# Side-chain substitutions in a minibinder against a DUF3284 protein

The target was a DUF3284 domain-containing protein from Dubosiella newyorkensis, possibly a single domain of it. Its site combined helical surfaces with neighbouring strands, offering aromatic and aliphatic side chains alongside polar and charged ones.

Target sequence: MKTTIKLHMRAQELFKIMKDSLIQEVENANLKHFDPKQIGKGFSYTKKSKNRNVQVRIDAWKENQEYKATFTSGKDAIQITYLIREIDAQTIEVTYIHDVLNAPKLTQRWMEKKALKQAERMLKAVESSAIQR

Starting binder, 94 residues: QSYLDYYERQPGFYAIVIVILKKAAKDPERSAVLRRIIEADSGKEDAEARLAEIQALLKRADDAALKKILRKLSSSVLSRLVSEYLDEQEKKKQ

In silico complex, binder last:
Amino acid sequence: MKTTIKLHMRAQELFKIMKDSLIQEVENANLKHFDPKQIGKGFSYTKKSKNRNVQVRIDAWKENQEYKATFTSGKDAIQITYLIREIDAQTIEVTYIHDVLNAPKLTQRWMEKKALKQAERMLKAVESSAIQR
Amino acid sequence: QSYLDYYERQPGFYAIVIVILKKAAKDPERSAVLRRIIEADSGKEDAEARLAEIQALLKRADDAALKKILRKLSSSVLSRLVSEYLDEQEKKKQ
């Protein structure tokens, strides 16, 4: 399931925020010293989320254009995708795709609808933090 | 239990956490929100020592201090901070 929104920011600004957030997450997962150049397709790590271990694998990493990752914990899996398209010098279009894997179809759609709304909320908050700097 | 701890998987999650922590460093009301969430996660007795360490780091608020705070807070605390912040931002626009 997907949603598309417009943000008043540059593609490199959003992607830098995404990258810095990922670096922090990897550092918190007890990979205290890793080279950010390791980030890319096939990079993986495990983090704790609540009382579960979550394995994260990067499926696509295209500077200023695409971030795709799969999150797995036991039988549960989701894949998220961010596609960034420049509209003009100050405006981007972001498509967020949320795929819940290994769940009943009705549960899958409800979870995906909720996830789309939360992605929009987060992207709007990121836009606001970049503008109000 | 949710399959999805959604906010932790979003790009910009830690960027928003850093904004929240910087605001808590400057504003007693936002610092009180942080205290309440930490107390709810770990109980009041265990929370006091953690809160004292976090408050000392918040007074510095440099990049190293903020990273230490991030490592001291559980994923559930971080997710709650972000969730409440996003809710507050939506109310402010109404």
């Amino acid at each position: 399931m997907k949603t598309t929104i417009k943000l008043h920011m540059r593609a490199q600004e959003l992607f830098k925020i995404m990258k810095d957030s990922l670096i922090q997450e990897v550092e918190n997962a007890n990979l205290k010293h890793f080279d950010p150049k390791q980030i890319g397709k096939g990079f993986s790590y495990t983090k704790k989320s609540k009382n579960r271990n979550v394995q994260v694998r990067i499926d696509a990493w295209k500077e200023n254009q695409e971030y795709k990752a799969t999150f797995t914990s036991g039988k549960d899996a989701i894949q998220i995708t961010y596609l960034i398209r420049e509209i003009d010098a100050q405006t981007i279009e972001v498509t967020y795709i949320h795929d819940v894997l290994n769940a009943p179809k009705l549960t899958q759609r409800w979870m995906e609808k909720k996830a789309l709304k939360q992605a929009e909320r987060m992207l709007k908050a990121v836009e606001s933090s970049a503008i109000q700097r | 239990q949710s399959y999805l701890d959604y906010y932790e998987r979003q790009p910009g999650f830690y960027a928003i956490v850093i904004v929240i922590l910087k605001k808590a460093a400057k504003d007693p009301e936002r610092s009180a929100v942080l205290r309440r969430i930490i107390e709810a996660d770990s109980g009041k007795e265990d929370a006091e020592a953690r809160l004292a360490e976090i408050q000392a780091l918040l007074k510095r608020a440099d990049d190293a201090a903020l990273k230490k705070i991030l490592r001291k807070l559980s994923s559930s605390v971080l997710s709650r901070l972000v969730s409440e912040y996003l809710d507050e931002q939506e109310k402010k626009k109404q």

All structures and binding outcomes here were computed, with no affinity measurements behind them. Each design was built on the running best and compared with it. Residues belong to the binder unless marked as the target's.

## 1. Gln10His

Gln10His, in the loop after helix 1, was predicted to improve binding and became the running best. Histidine kept glutamine's hydrogen bond to target Tyr82 and its contacts with target Tyr96, Ala119 and Met122, but lost the hydrogen bond to that Tyr96. Nearby, the Gly12 backbone gained a hydrogen bond to target Ser21. A flat ring that can still hydrogen bond may suit this partly aromatic pocket better than a flexible amide.

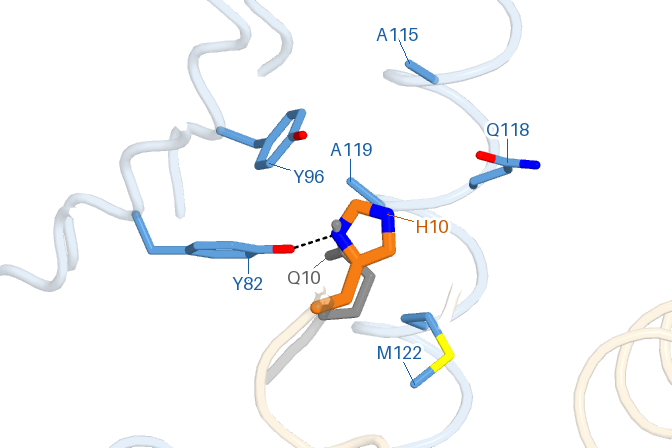
Gln10His near target Tyr82, Tyr96 and Met122, with the old side chain gray, the new one orange and target residues blue. In every panel, a dashed line is a polar contact in that particular model; some don't hold up in repeat predictions, and the text doesn't count them.

## 2. Gln1Asn

Gln1Asn was expected to leave affinity about the same and was not kept. The N-terminal glutamine only grazed target Lys50 and Arg52, and the shorter asparagine made no lasting contact, so there was probably little to lose.

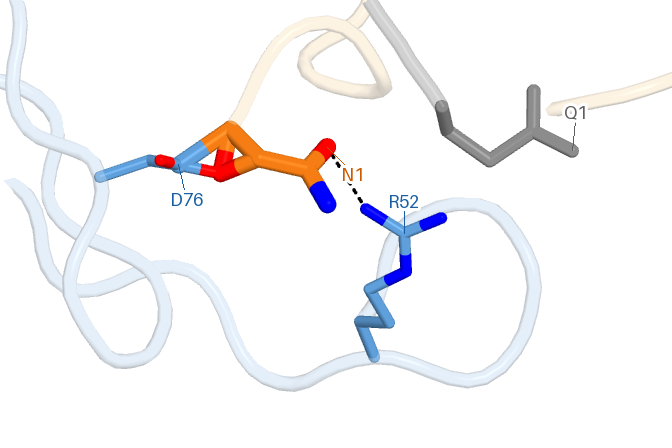
Gln1Asn near target Arg52 and Asp76, with the old binder laid onto the new pose.

## 3. Leu4Phe, Leu78Arg and Ser83Gln

Together, Leu4Phe, Leu78Arg and Ser83Gln produced no clear change in predicted binding, and none was retained. In helix 1, Leu4 had lacked a steady contact, whereas phenylalanine lay against a target patch including Val54, Phe71 and Ile78. In helix 6, position 78 stayed off the interface and position 83 still only brushed target Arg121. Gly12 and Tyr14 lost hydrogen bonds to target Ser21 and Asn28, respectively, perhaps offsetting the new packing.

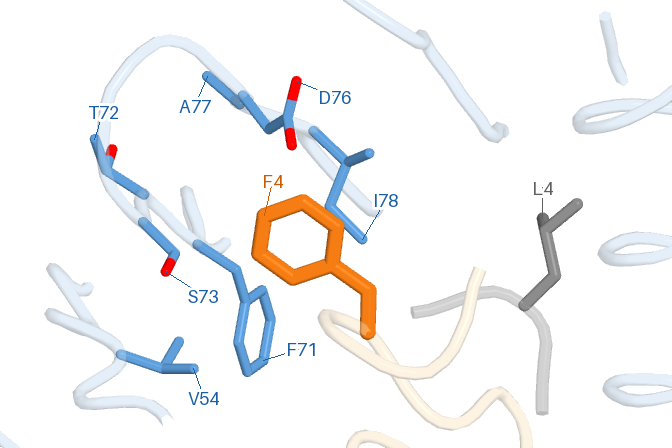
Leu4Phe near target Val54, Phe71 and Ile78, with the old binder laid onto the new pose.

## 4. Arg9Leu

With Arg9Leu in helix 1, predicted affinity stayed about level, and the running best stood. Leucine rested against target Phe71 as arginine had, suggesting that this contact relied on the hydrocarbon part of the side chain more than its charge.

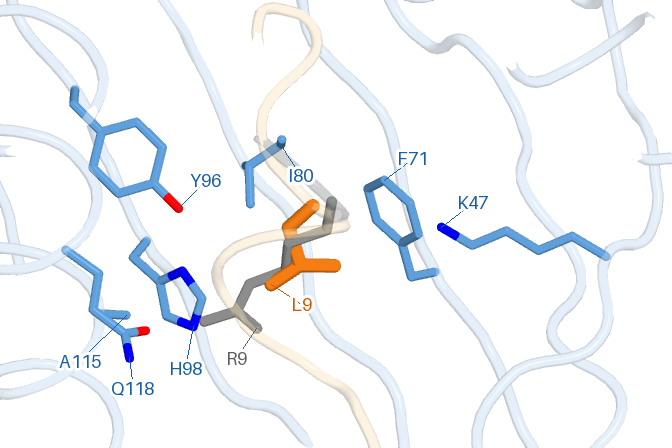
Arg9Leu with target Lys47, Phe71 and Ile80.

## 5. His10Glu

His10Glu was expected to reduce affinity, so histidine stayed. Glutamate hydrogen bonded to target Tyr82 and Tyr96, as the original glutamine had, but lost the packing against Tyr96, while Pro11 lost contact with target Tyr67. Recovering a hydrogen bond was therefore not enough. Placing a negative charge beside target Ala119 and Met122 probably carried a cost for shedding water.

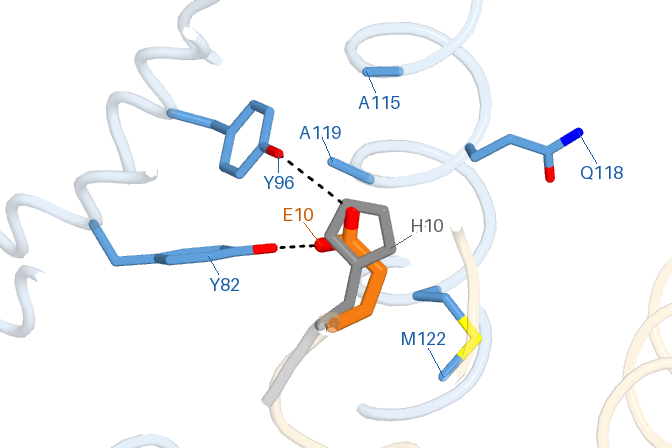
His10Glu among target Tyr82, Tyr96, Ala119 and Met122.

## 6. Tyr14Lys

The Tyr14Lys design was expected to be a much weaker binder and was dropped. In helix 2, tyrosine had spread across target Ser21, Gln24, Glu25 and Asn28, hydrogen bonding to Asn28 and, through its backbone, to Ser21. Lysine retained only the contacts with target Gln24 and Glu25, and the backbones of Gly12 and Phe13 also let go of target Ser21. The broad ring apparently seated this segment in a way that a flexible chain could not.

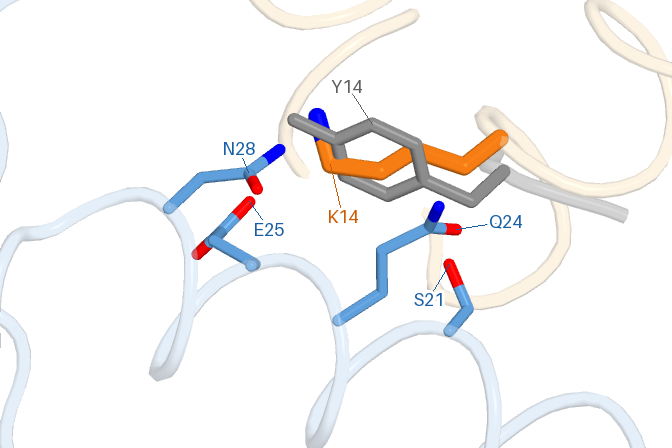
Tyr14Lys beside target Ser21, Gln24, Glu25 and Asn28.

## 7. Leu4Trp, Phe13Ser and Leu86Trp

Combining Leu4Trp, Phe13Ser and Leu86Trp was predicted to impair binding severely, and the set was discarded. Previously, Leu4 had made no steady contact, the Phe13 backbone had bonded to target Ser21, and Leu86 in helix 6 had leaned on target Arg121 and Met122. The variant could not be placed reliably on the target, leaving no new contacts to interpret. Crowding at position 86 or lost support at 13 was plausible, but neither was isolated.

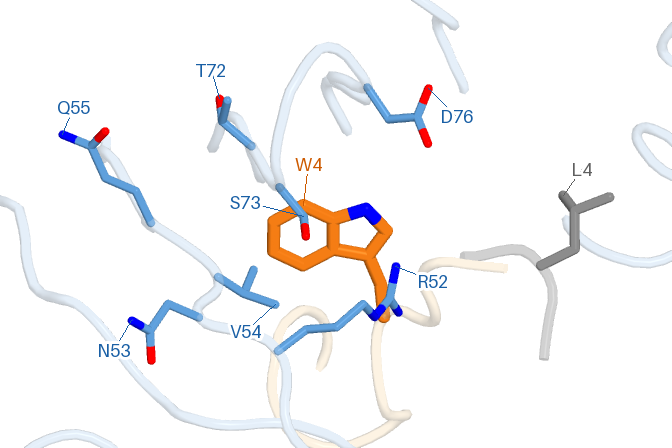
Leu4Trp near target Arg52, Val54 and Ser73, with the variant laid onto the earlier design's pose.

## 8. Arg9Lys, Ala15Gly and Asp87Glu

Arg9Lys, Ala15Gly and Asp87Glu were expected to give a binder of similar strength and were not carried forward. Lys9 kept the contact with target Phe71, reached target Ile78 and hydrogen bonded to target Gln118. Position 15 in helix 2 remained marginal, while Glu87 in helix 6 lost aspartate's salt bridge to target Arg121 despite having the same charge. Gains and losses may have cancelled.

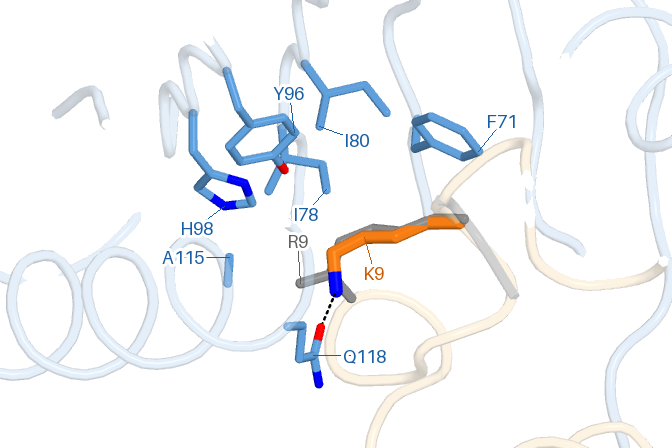
Arg9Lys with target Phe71, Ile78 and Gln118.

## 9. Lys22Phe

Predicted affinity fell with Lys22Phe in helix 2, and lysine was retained. It had sat near the like-charged target Arg133, whereas phenylalanine made no persistent target contact. Removing a possible repulsion might have helped, so the contacts did not explain this result.

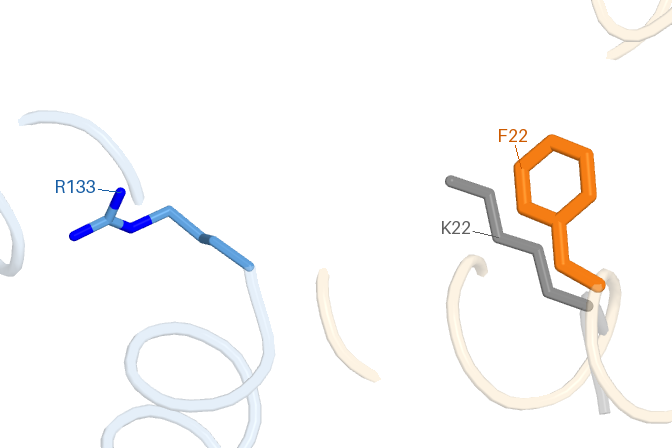
Lys22Phe near target Arg133.

## 10. Leu4Trp

On its own, Leu4Trp made little difference to predicted binding and was not adopted. Tryptophan reached target Asp76, Ala77, Ile78 and Met111, where leucine had no stable partner, yet the added contact brought no evident benefit. This also suggested that Leu4Trp alone did not account for the large predicted loss in design 7.

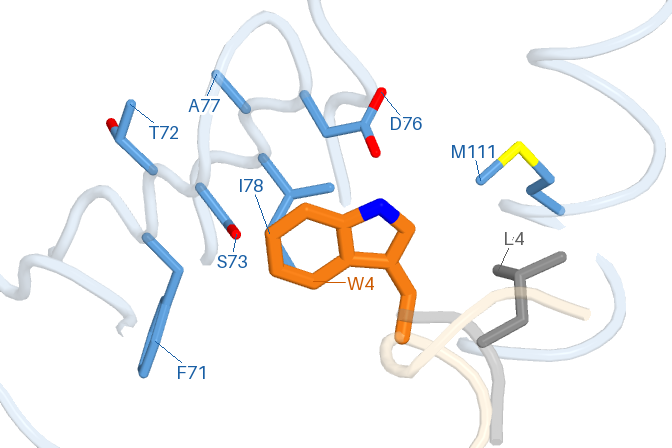
Leu4Trp beside target Asp76, Ala77, Ile78 and Met111.

## 11. Gly12Leu

Gly12Leu, at the start of helix 2, was expected to enhance affinity and joined His10 in the running best. Glycine had offered only a backbone hydrogen bond to target Ser21. Leucine instead nestled among target Met18, Met122, Leu123 and Val126, probably filling a hydrophobic pocket that glycine left empty. The binder also shifted, taking Tyr7 from target Gln118, Arg121 and Met122 over to target Phe71 and Ile78.

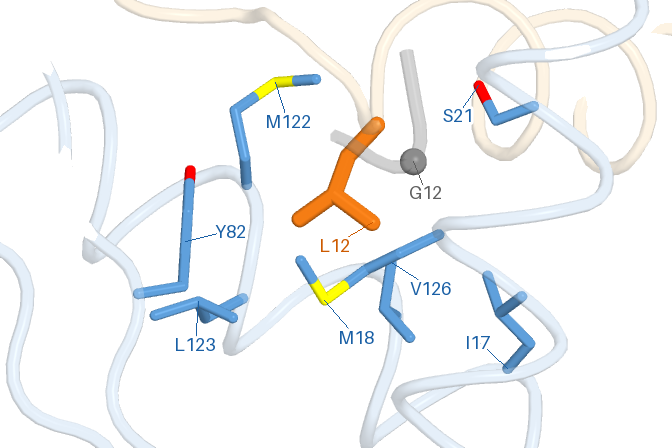
Gly12Leu among target Met18, Met122, Leu123 and Val126.

## 12. Tyr6Lys

Tyr6Lys in helix 1 was predicted to leave binding roughly unchanged, so tyrosine remained. The ring had contacted target Lys47 and Val54, while lysine met target Gln118 in a shifted pose. Tyr7 left target Phe71 and Ile78, and Leu4 picked up target Val54 and Ile78. Helix 1 seemed able to trade one set of contacts for another.

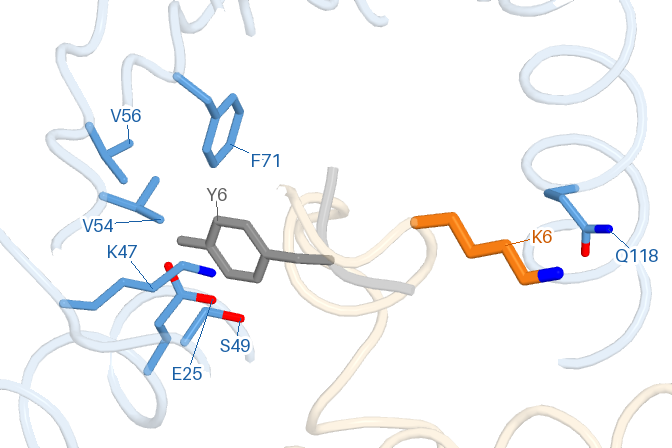
Tyr6Lys with target Lys47, Val54 and Gln118.

## 13. Leu4Phe

Tested alone on the Leu12 background, Leu4Phe was expected to give a weaker binder and was set aside. Leucine had touched target Lys114, whereas phenylalanine occupied the patch around target Val54, Phe71 and Ile78. The pose moved, with Tyr3 losing target Ile78 and Tyr7 losing target Phe71 and Ile78. The new ring may have competed with its neighbours for surface they already covered.

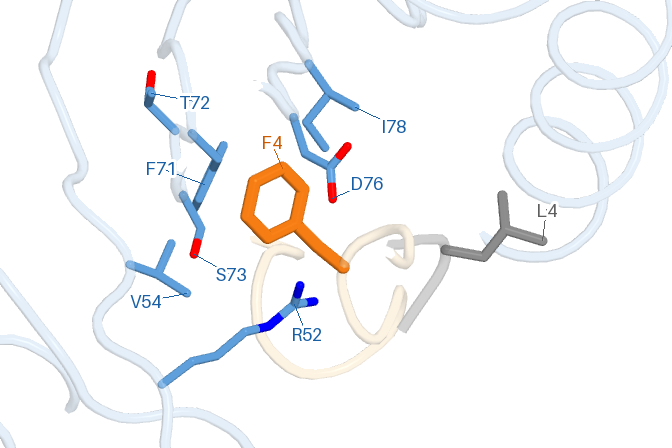
Leu4Phe near target Val54, Phe71 and Ile78, with the old binder laid onto the new pose.

## 14. Leu12Asn

Leu12Asn was predicted to impair binding, and leucine stayed. Asparagine still touched target Met122 and Val126 and hydrogen bonded to the backbone of that methionine, but no longer reached target Met18 or Leu123. The pose shifted, returning Tyr7 to its earlier partners. Taken with glycine, this suggested that the pocket rewarded nonpolar bulk more than a hydrogen bond.

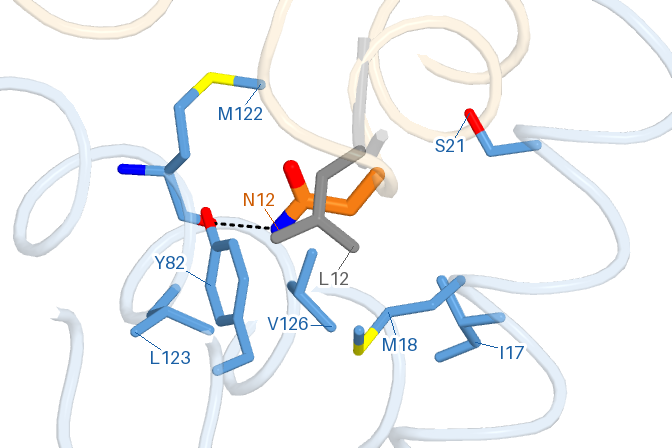
Leu12Asn among target Met18, Met122, Leu123 and Val126.

## 15. Tyr85Met

A large drop in affinity was predicted for Tyr85Met in helix 6, which was not kept. Both side chains only skimmed target Ala125, so direct contacts did not explain it. Farther away, Tyr7 lost target Phe71 and Ile78, and Arg9 lost target Met122. Tyr85 may have supported the binder's own fold, though that was not established.

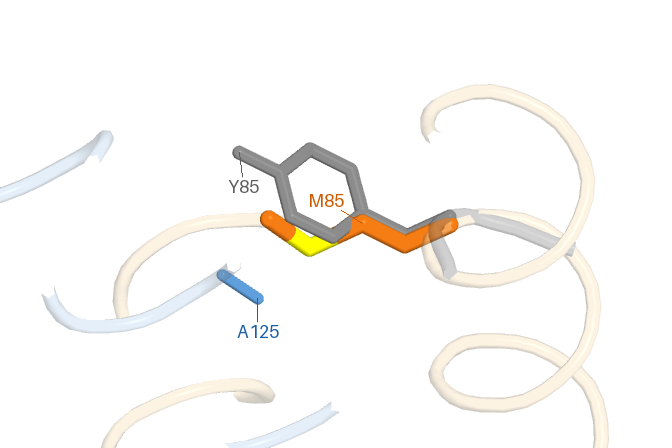
Tyr85Met near target Ala125.

## 16. Gln1Asn, Tyr7Val and Phe13Thr

The design with Gln1Asn, Tyr7Val and Phe13Thr was expected to be a stronger binder, and all three substitutions entered the running best. Position 1 stayed free of the target, Val7 kept tyrosine's contacts with target Phe71 and Ile78, and Thr13, like phenylalanine, only brushed target Ser21 and Met122. Asp5 and Glu8 gained salt bridges to target Lys114, while Glu90 lost one to target Lys117.

Smaller side chains may have let helix 1 settle more favorably. Gln1Asn had been neutral earlier, but no single substitution could be credited here.

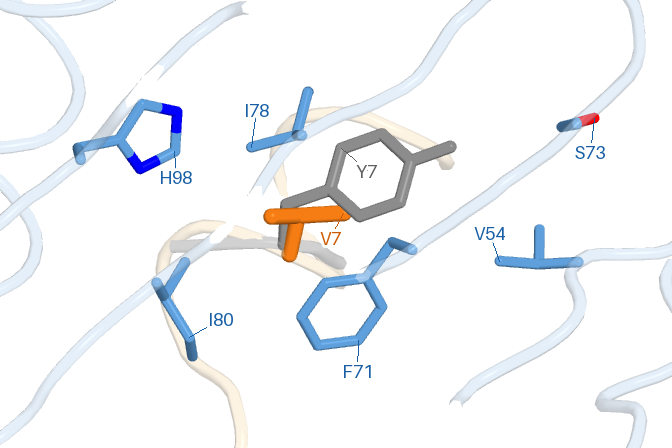
Tyr7Val beside target Val54, Phe71 and Ile78.

## 17. Ala15Asn

Ala15Asn in helix 2 was expected to reduce affinity, so alanine was retained. Asparagine touched target Ile17 but gave up the backbone hydrogen bond to target Ser21. Arg9, His10 and Pro11 lost contacts with target Gln118, Ile80 and Leu22, respectively. Since glycine had been tolerated within design 8, extra bulk here may have nudged the loop out of place.

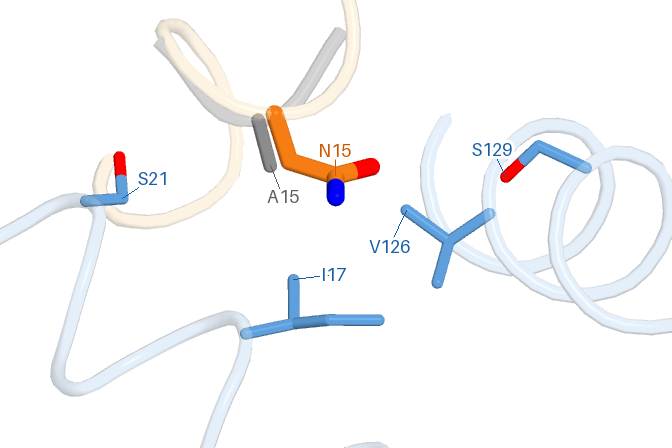
Ala15Asn with target Ile17, Ser21 and Val126.

## 18. Leu4Phe, Tyr14Phe and Gln89Leu

Leu4Phe, Tyr14Phe and Gln89Leu were together predicted to weaken binding, leaving the running best unchanged. Position 4 moved from target Met111 to the patch around target Phe71 and Ile78, and the salt bridges from Asp5 and Glu8 to target Lys114 disappeared. Phe14, lacking the hydroxyl, lost target Asn28 but kept its other contacts. In helix 6, Leu89 met target Ala125, where glutamine had only grazed target Ser128. The changes at 4 and 14 were both plausible causes and could not be separated.

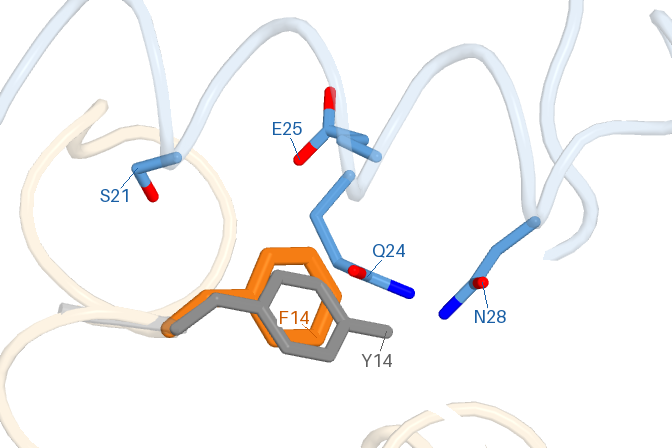
Tyr14Phe beside target Ser21, Gln24, Glu25 and Asn28.

## The best design and what the target wants

Design 16 was the overall best, carrying Gln1Asn, Tyr7Val, Gln10His, Gly12Leu and Phe13Thr. It was expected to be a much stronger binder than the start, and its interface was modelled with confidence.

Final sequence: NSYLDYVERHPLTYAIVIVILKKAAKDPERSAVLRRIIEADSGKEDAEARLAEIQALLKRADDAALKKILRKLSSSVLSRLVSEYLDEQEKKKQ

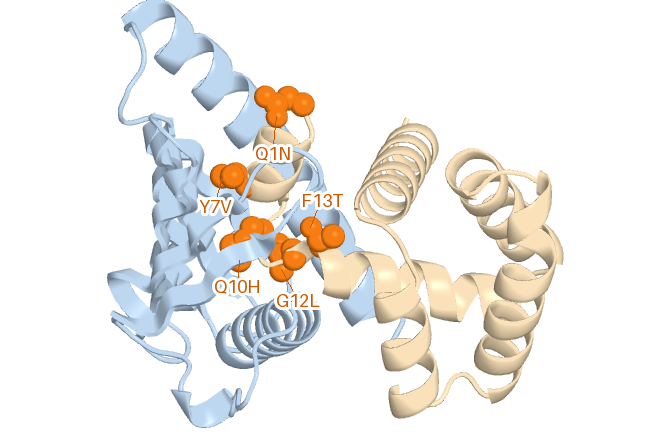
The whole final complex, with the target pale blue, the binder pale orange and side chains that differ from the start as orange spheres.

The predictions favored an interface centered on the binder's first loop and the start of helix 2. Position 12 did best with nonpolar leucine among target Met18, Met122, Leu123 and Val126. Position 10 favored histidine, which in the final model lay against target Tyr67, Phe71 and Ile80 and hydrogen bonded to target Glu25 and Tyr67. Position 14 favored tyrosine along the target helix from Ser21 to Asn28, and position 15 a small side chain.

Around that center, the favored design used Val7 to cover target Phe71 and Ile78, and Leu86 against target Arg121 and Met122. Acidic residues paired with the target's positive charges: Asp5 and Glu8 with target Lys114, and Asp87 and Glu90 with target Arg121. These were not tested individually, while positions 1, 6 and 9 tolerated the alternatives tried.

The predictions argued against glutamate at 10, asparagine at 12 or 15, and lysine at 14. Larger aromatics at 4 added contacts without a predicted benefit. They also favored keeping Lys22 and especially Tyr85, even though neither made much direct contact with the target.